Substitutions in a nanobody modelled against a DUF6900 domain-containing protein

Target, a DUF6900 domain-containing protein from Actinomycetes: MTTTMSREDLNQLLTEITNERFDYIPTLEQRLSDELDFHEVSIWGLRQILTQAFEAGLKAGNNGITTITD

Starting binder, a 124-residue nanobody (VHH): EVQLVESGGGLVQPGGSLRLSCAASGFRLLLLLGIGWVRRAPGKGEELVARLNRITDTTSYADSVKGRFTISADISKNTAYLQMNSLRVEDTAVYYCAKVRVNTNSGRYYVDYWGQGTLVTVSS

Backbone model:
Amino acid sequence: MTTTMSREDLNQLLTEITNERFDYIPTLEQRLSDELDFHEVSIWGLRQILTQAFEAGLKAGNNGITTITD
Amino acid sequence: EVQLVESGGGLVQPGGSLRLSCAASGFRLLLLLGIGWVRRAPGKGEELVARLNRITDTTSYADSVKGRFTISADISKNTAYLQMNSLRVEDTAVYYCAKVRVNTNSGRYYVDYWGQGTLVTVSS
């Protein structure tokens, strides 16, 4: 039984959640350019992706994942 | 490495049923945003027939299969399923399990990983 999730897997999931709602945001990694790293988002869209990330956390916890590893 | 391995295809008569399976390895379905089934038929394009968002437990289906196909997953077996009922000749295709992203504004889909495909033939 796996009790950990890698930081890389977490970042991929968060990126996918974000990109499905805001398709102009392809990554959450810093690309060191204002045009690449700053985007406008709607408040409702932001709440939606944050909610889905929280739900992912609940599902992970309910299935025994307790630690994010680097 | 990521692998998606389909099984369950075959020959079936119109009105019949089949259940396709997709065993995943190299990642876990538990937190997968989208797993789905894409089909391709000779001389026709491809079609995303079903998709499951495991985070929200929501499903979506192409209009051509609504009410007849059901996507599901068994997390303990890391396996997704497509139950196909009331099959028609036009459902004949190669069915691919796929890790899928869907743009919520346009509805366009993108496949990150394809399975190898399993042939479903519906004919008398």

The site was mostly helical, with nonpolar target residues (I17, A56, A60) alongside acidic (E16, E20), polar (Q52, N63) and basic (K59) ones. All three binding loops of the nanobody, CDR1 to CDR3, touched it. Residues are numbered sequentially along each chain, not by an antibody scheme, and every substitution was in the binder. All structures and outcomes were computed predictions rather than measurements.

Step 1. L33E+T56N changed CDR1 residue L33, which lay against target E16, I17 and E20, and CDR2 residue T56, which touched target Q52. The variant was predicted to bind far more weakly than the starting design and was dropped. It could not be placed reliably on the target. A carboxylate beside two target glutamates was plausibly repelled, although the effects of the two substitutions were not separated.

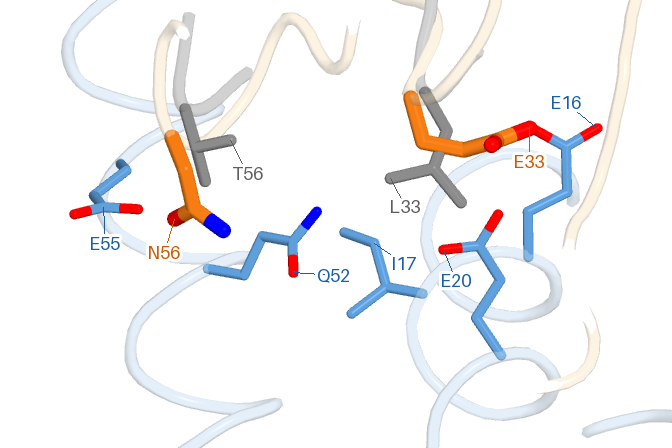
L33E+T56N laid onto the starting pose near target E16, I17, E20, Q52 and E55, with old side chains gray, new ones orange and target residues blue. Here and below, any dashes link polar atoms that lie close in one sampled model; the text goes by what most predictions agree on, which may be fewer bonds.

Step 2. L32I+T104Q replaced L32 in CDR1, which had no steady contact, and T104 in CDR3, which rested on target E20 and hydrogen-bonded to its backbone. With this pair, predicted binding improved, and both were carried forward. I32 only grazed target L13, while Q104 kept the backbone-to-backbone bond, lay against target R21 and hydrogen-bonded to target Q48. The reach of glutamine may have helped, but neither substitution was tested alone.

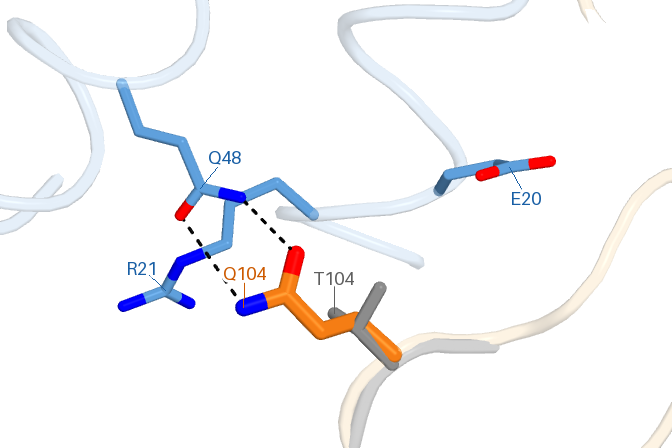
T104Q with target E20, R21 and Q48.

Step 3. L31F altered a CDR1 leucine that now rested only on target M5. The variant was expected to gain affinity and became the best design so far. F31 touched target D9 and I65 as well as M5, suggesting that the ring covered surface beyond the reach of leucine. This apparently outweighed the loss of contacts between binder R28 and target T2 and T4.

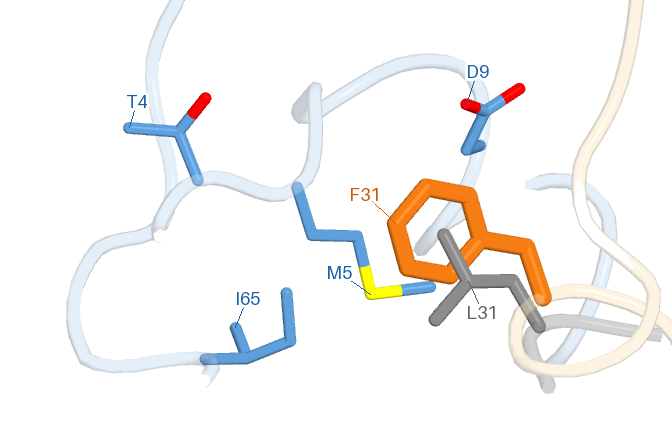
L31F with target T4, M5, D9 and I65.

Step 4. N53R replaced a CDR2 asparagine that hydrogen-bonded to target Q52. In the best design so far, it appeared unfavorable to modelled binding and was not kept. R53 retained that bond and added a salt bridge to target E20, but binder I55 and T56 lost their packing against target E55 and Q52, respectively. Accommodating the long side chain may have cost more than the charge pair returned.

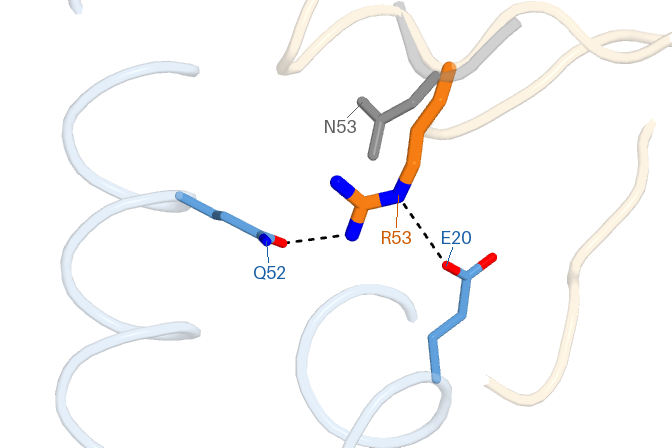
N53R with target E20 and Q52.

Step 5. L33N put a polar amide in place of the leucine covering target E16, I17 and E20. The binder showed a large loss in computed affinity, so leucine stayed. N33 hydrogen-bonded to E20 and, through its backbone, to E16, but the packing was gone. Polar bonds, which compete with water, were probably poor compensation for buried nonpolar surface.

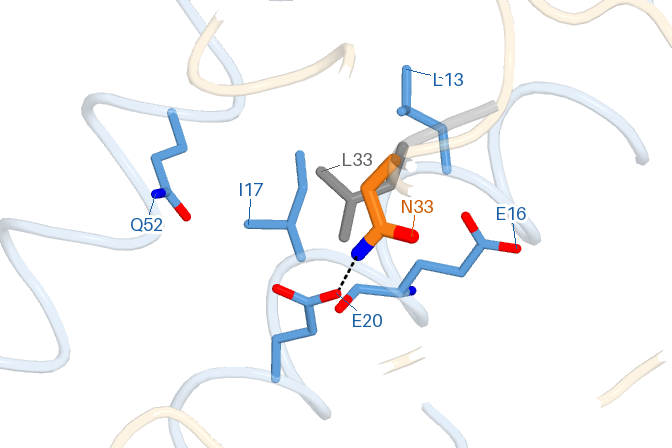
L33N with target L13, E16, I17, E20 and Q52.

Step 6. L30H changed a CDR1 leucine seated against target A60, N63 and I65. It made the predicted binding far worse and was discarded. H30 held only N63, and binder I55 lost contact with target I17. The flat, polar imidazole seemed ill suited to the alanine and isoleucine of this patch.

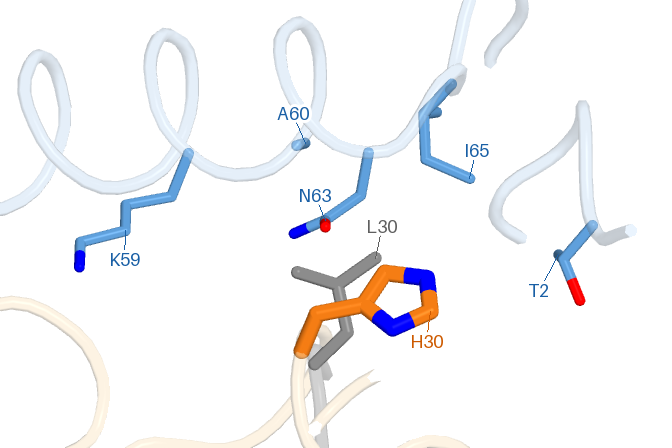
L30H with target T2, K59, A60, N63 and I65.

Step 7. L30S shortened the same side chain facing target A60, N63 and I65. Against the best design so far, the variant was modelled as a weaker binder and was set aside. S30 merely brushed N63, and binder I55 again parted from target I17. Lost nonpolar packing could account for both results at position 30, though the contacts did not explain why serine cost less.

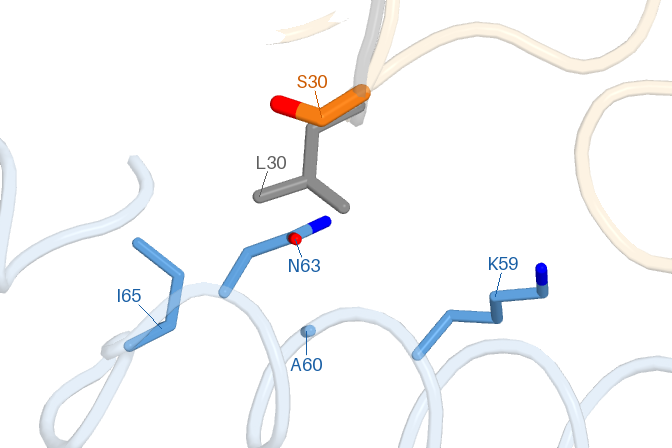
L30S with target K59, A60, N63 and I65.

Step 8. N105R replaced a CDR3 asparagine in marginal contact with target R21. With it, predicted binding held about steady, and N105 was retained. R105 formed a salt bridge with target D23, which perhaps added little because water screens charges at the edge of an interface.

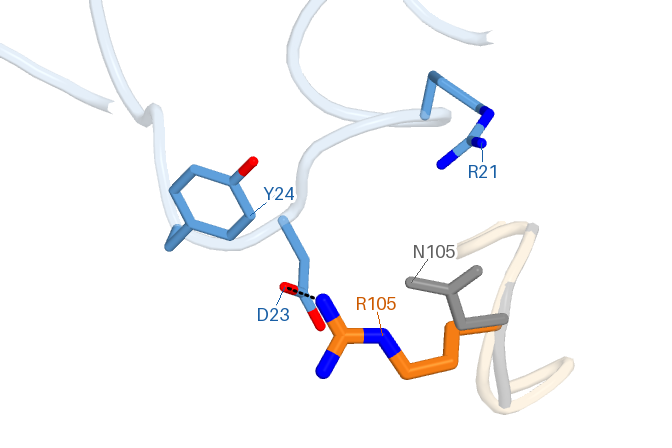
N105R with target R21, D23 and Y24.

Step 9. D57S removed the CDR2 carboxylate that formed a salt bridge with target K59. The variant was expected to keep roughly the same affinity and was not adopted. S57 hydrogen-bonded to K59, as did the backbone of binder R54, and these bonds may have made up for the charge pair.

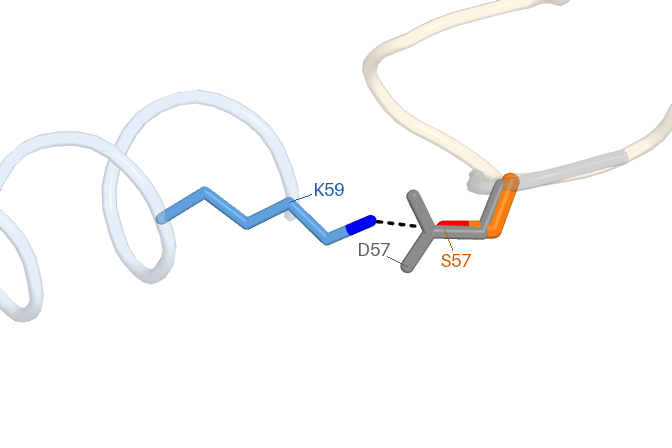
D57S with target K59.

Step 10. R54K exchanged one basic residue for another in CDR2, where arginine had only skimmed target L13 and K59. The substitution appeared unfavorable to computed binding and was dropped. K54 placed its charge close to that of K59. Repulsion was a likely cause, since the charge of lysine is more concentrated than that of arginine.

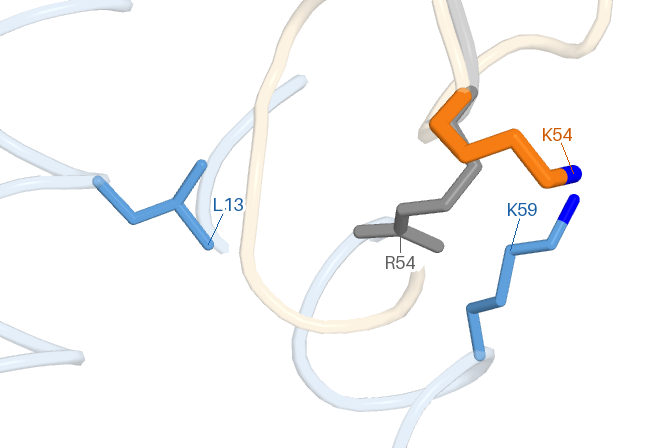
R54K with target L13 and K59.

Step 11. K99H replaced a CDR3 lysine salt-bridged to target E16. Predicted affinity was on a par with the best design so far, which kept its lysine. H99 hydrogen-bonded to E16, and so did the backbone of binder L33. A polar partner seemed to serve here about as well as a charged one.

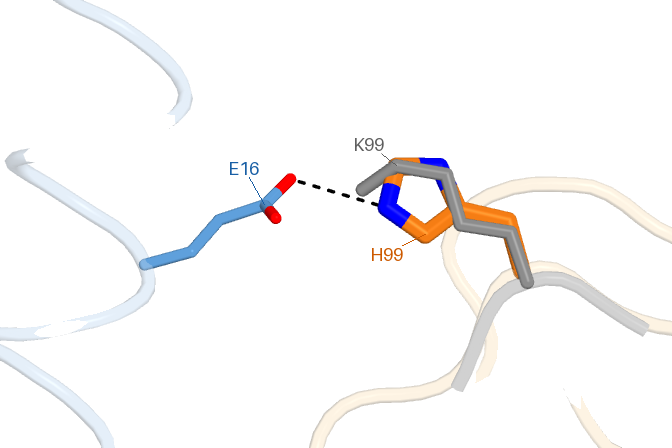
K99H with target E16.

Step 12. R54L put a nonpolar side chain where arginine lightly touched target L13 and K59. It made the modelled binding better and was carried forward. The L54 backbone hydrogen-bonded to K59, binder L30 gained packing against that lysine, and binder L33 gained a backbone bond to target E16. Because leucine added no packing of its own, the benefit probably came from removing a positive charge near K59.

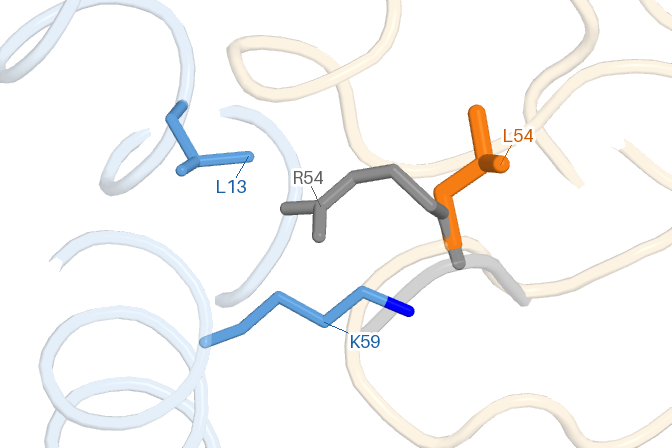
R54L with target L13 and K59.

Step 13. L33I swapped in an isomer of the leucine lying on target E16, I17 and E20. The variant and the best design so far were predicted to bind about equally, and leucine remained. I33 preserved that packing and the backbone bond to E16, although binder N53 and T56 lost hold of target Q52. Taken with step 5, this suggested that nonpolar bulk mattered more than branching.

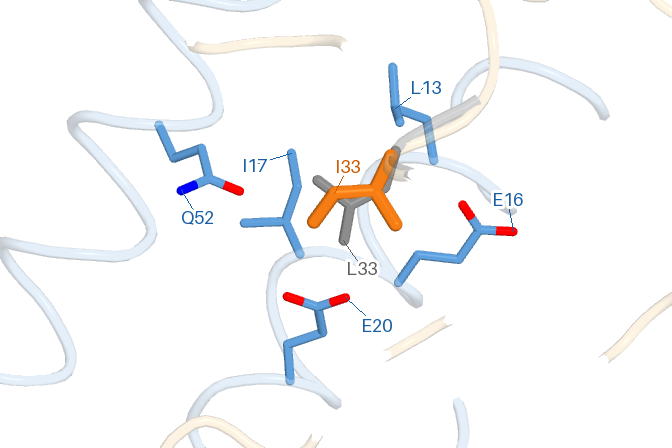
L33I with target L13, E16, I17, E20 and Q52.

Step 14. R51M neutralized the CDR2 residue that formed a salt bridge with target E20. With methionine, computed binding weakened, so arginine was kept. M51 scarcely reached E20, binder L33 lost its bond to target E16, and binder N53 and T56 separated from target Q52. The salt bridge may have both attracted the target and steadied nearby contacts.

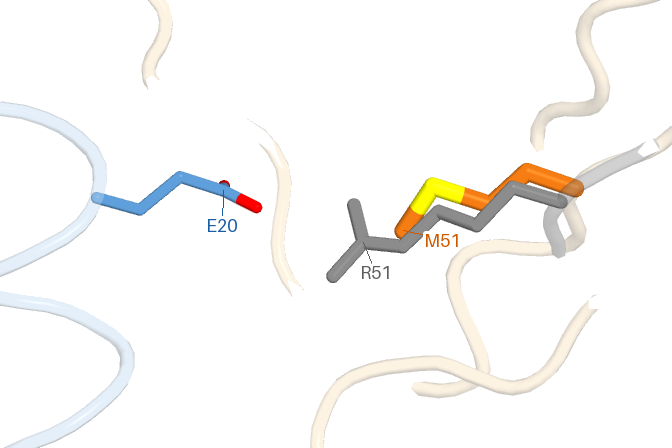
R51M with target E20.

Step 15. Q104S shortened the glutamine that touched target R21 and hydrogen-bonded to target Q48 and the backbone of target E20. Affinity was expected to stay about level, and Q104 remained. S104 gave up Q48 but kept the backbone-to-backbone bond and used its hydroxyl to engage the backbone of E20 and R21. The two arrangements appeared to be of similar value.

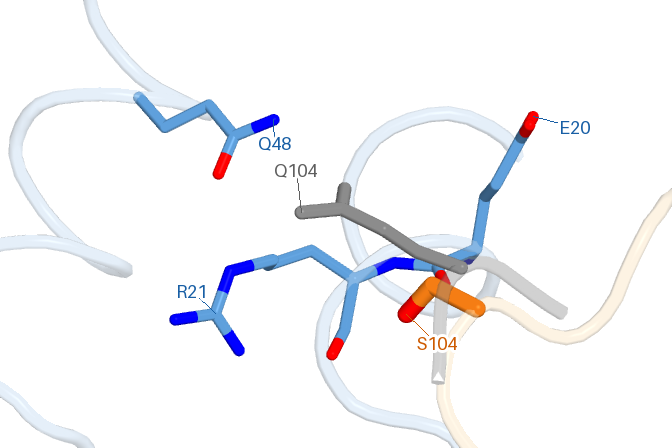
Q104S with target E20, R21 and Q48.

Step 16. L54D+Q104Y changed L54, whose backbone bonded to target K59, and Q104, which contacted target E20, R21 and Q48. The pair was unfavorable to predicted binding and was not kept. D54 formed a salt bridge with K59, while Y104 held E20 and R21 but lost Q48. Binder I55 and N103 also lost packing against target Q52 and D23, respectively. The new charge pair apparently did not offset the losses, though neither substitution could be blamed alone.

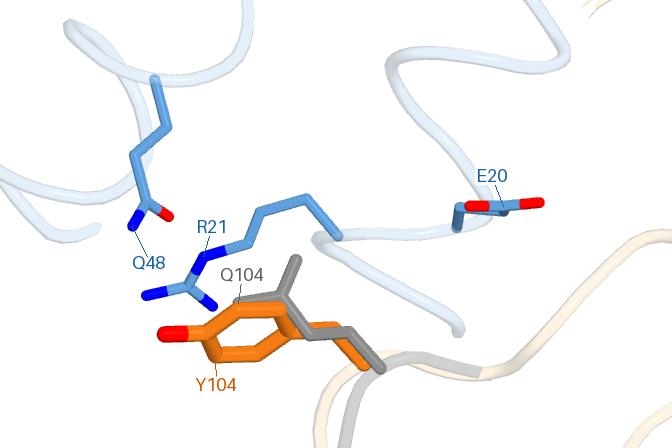
Q104Y with target E20, R21 and Q48.

Step 17. V100L enlarged a CDR3 residue that hardly reached target E20. The binder showed about the same modelled affinity, and valine stayed. L100 was equally peripheral, which probably explained the tolerance, although binder R101 gained contact with E20.

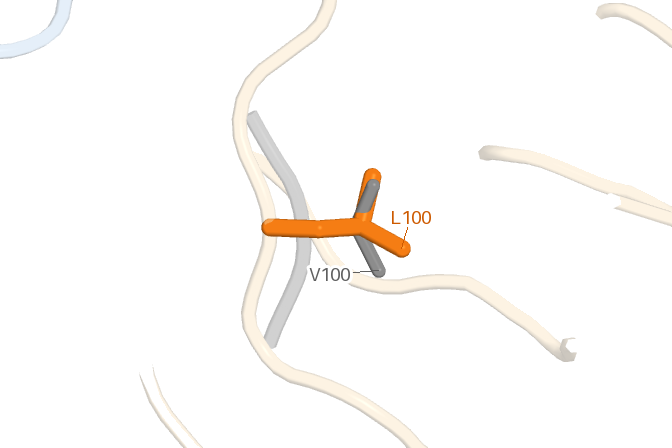
V100L, with no target residue close enough to be drawn.

Step 18. N53D turned the amide that hydrogen-bonded to target Q52 into a carboxylate. It made the predicted binding worse and was discarded. D53 lost the bond, and binder I55 and T56 no longer lay against Q52. As with arginine in step 4, a charged replacement seemed to disturb the neighboring CDR2 packing.

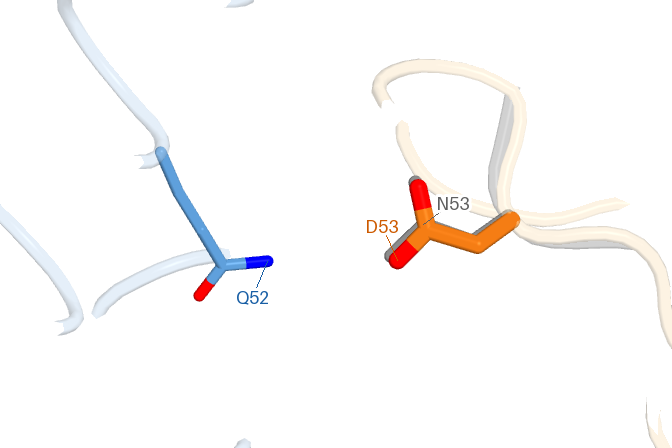
N53D with target Q52.

Step 19. R101H replaced a CDR3 arginine that hydrogen-bonded to target N19. The variant was computed to bind much like the best design so far, and arginine was retained. H101 kept the bond and leaned on target N19 and E20. The shared hydrogen bond may have been all that this position needed.

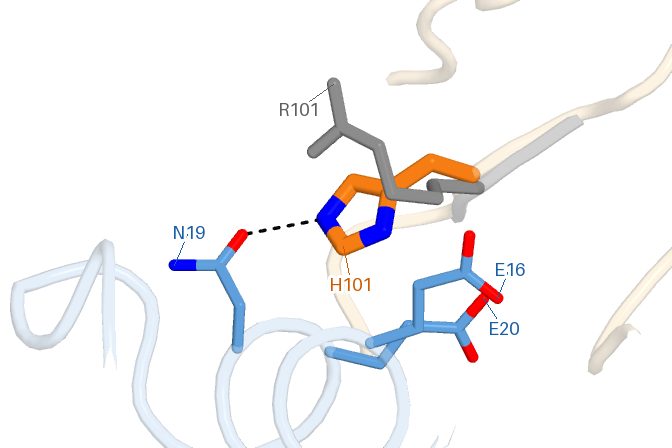
R101H with target E16, N19 and E20.

The best design overall carried L31F+L32I+R54L+T104Q. Its interface was modelled with confidence, and it was predicted to bind far better than the starting design.

Final sequence: EVQLVESGGGLVQPGGSLRLSCAASGFRLLFILGIGWVRRAPGKGEELVARLNLITDTTSYADSVKGRFTISADISKNTAYLQMNSLRVEDTAVYYCAKVRVNQNSGRYYVDYWGQGTLVTVSS

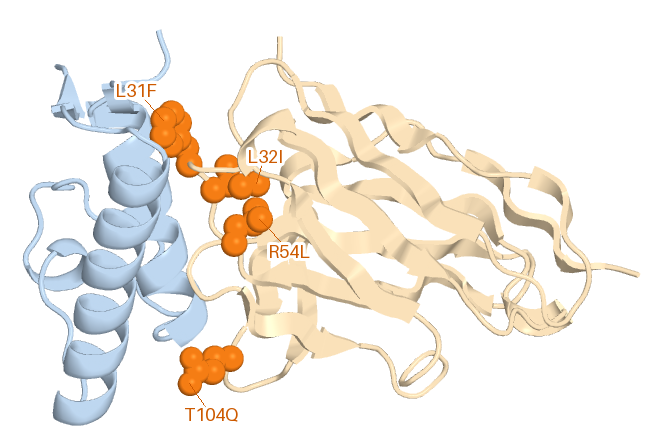
The final complex, with the target pale blue, the binder pale orange and side chains that differ from the start as orange spheres.

The predictions favored a binder with nonpolar anchors in CDR1: leucine at 30 against target K59, A60, N63 and I65, phenylalanine at 31 against target M5, D9 and I65, and leucine or isoleucine at 33 across target E16, I17 and E20. In CDR2 they favored arginine at 51 paired with target E20, asparagine at 53 for target Q52, and uncharged leucine at 54 beside target K59. Binder I55 also lay broadly against the target helices but was never varied. In CDR3, glutamine and serine served about equally at 104, whose backbone bonded to that of target E20. Binder positions 57, 99, 100, 101 and 105 each tolerated the one alternative tried.

The predictions argued against polar side chains at binder positions 30 and 33, a charge of either sign at 53, a positive charge at 54, and removal of the arginine at 51. No variant that introduced a salt bridge improved predicted binding, so on this target a new charge pair appeared not to be worth the sacrifice of existing packing.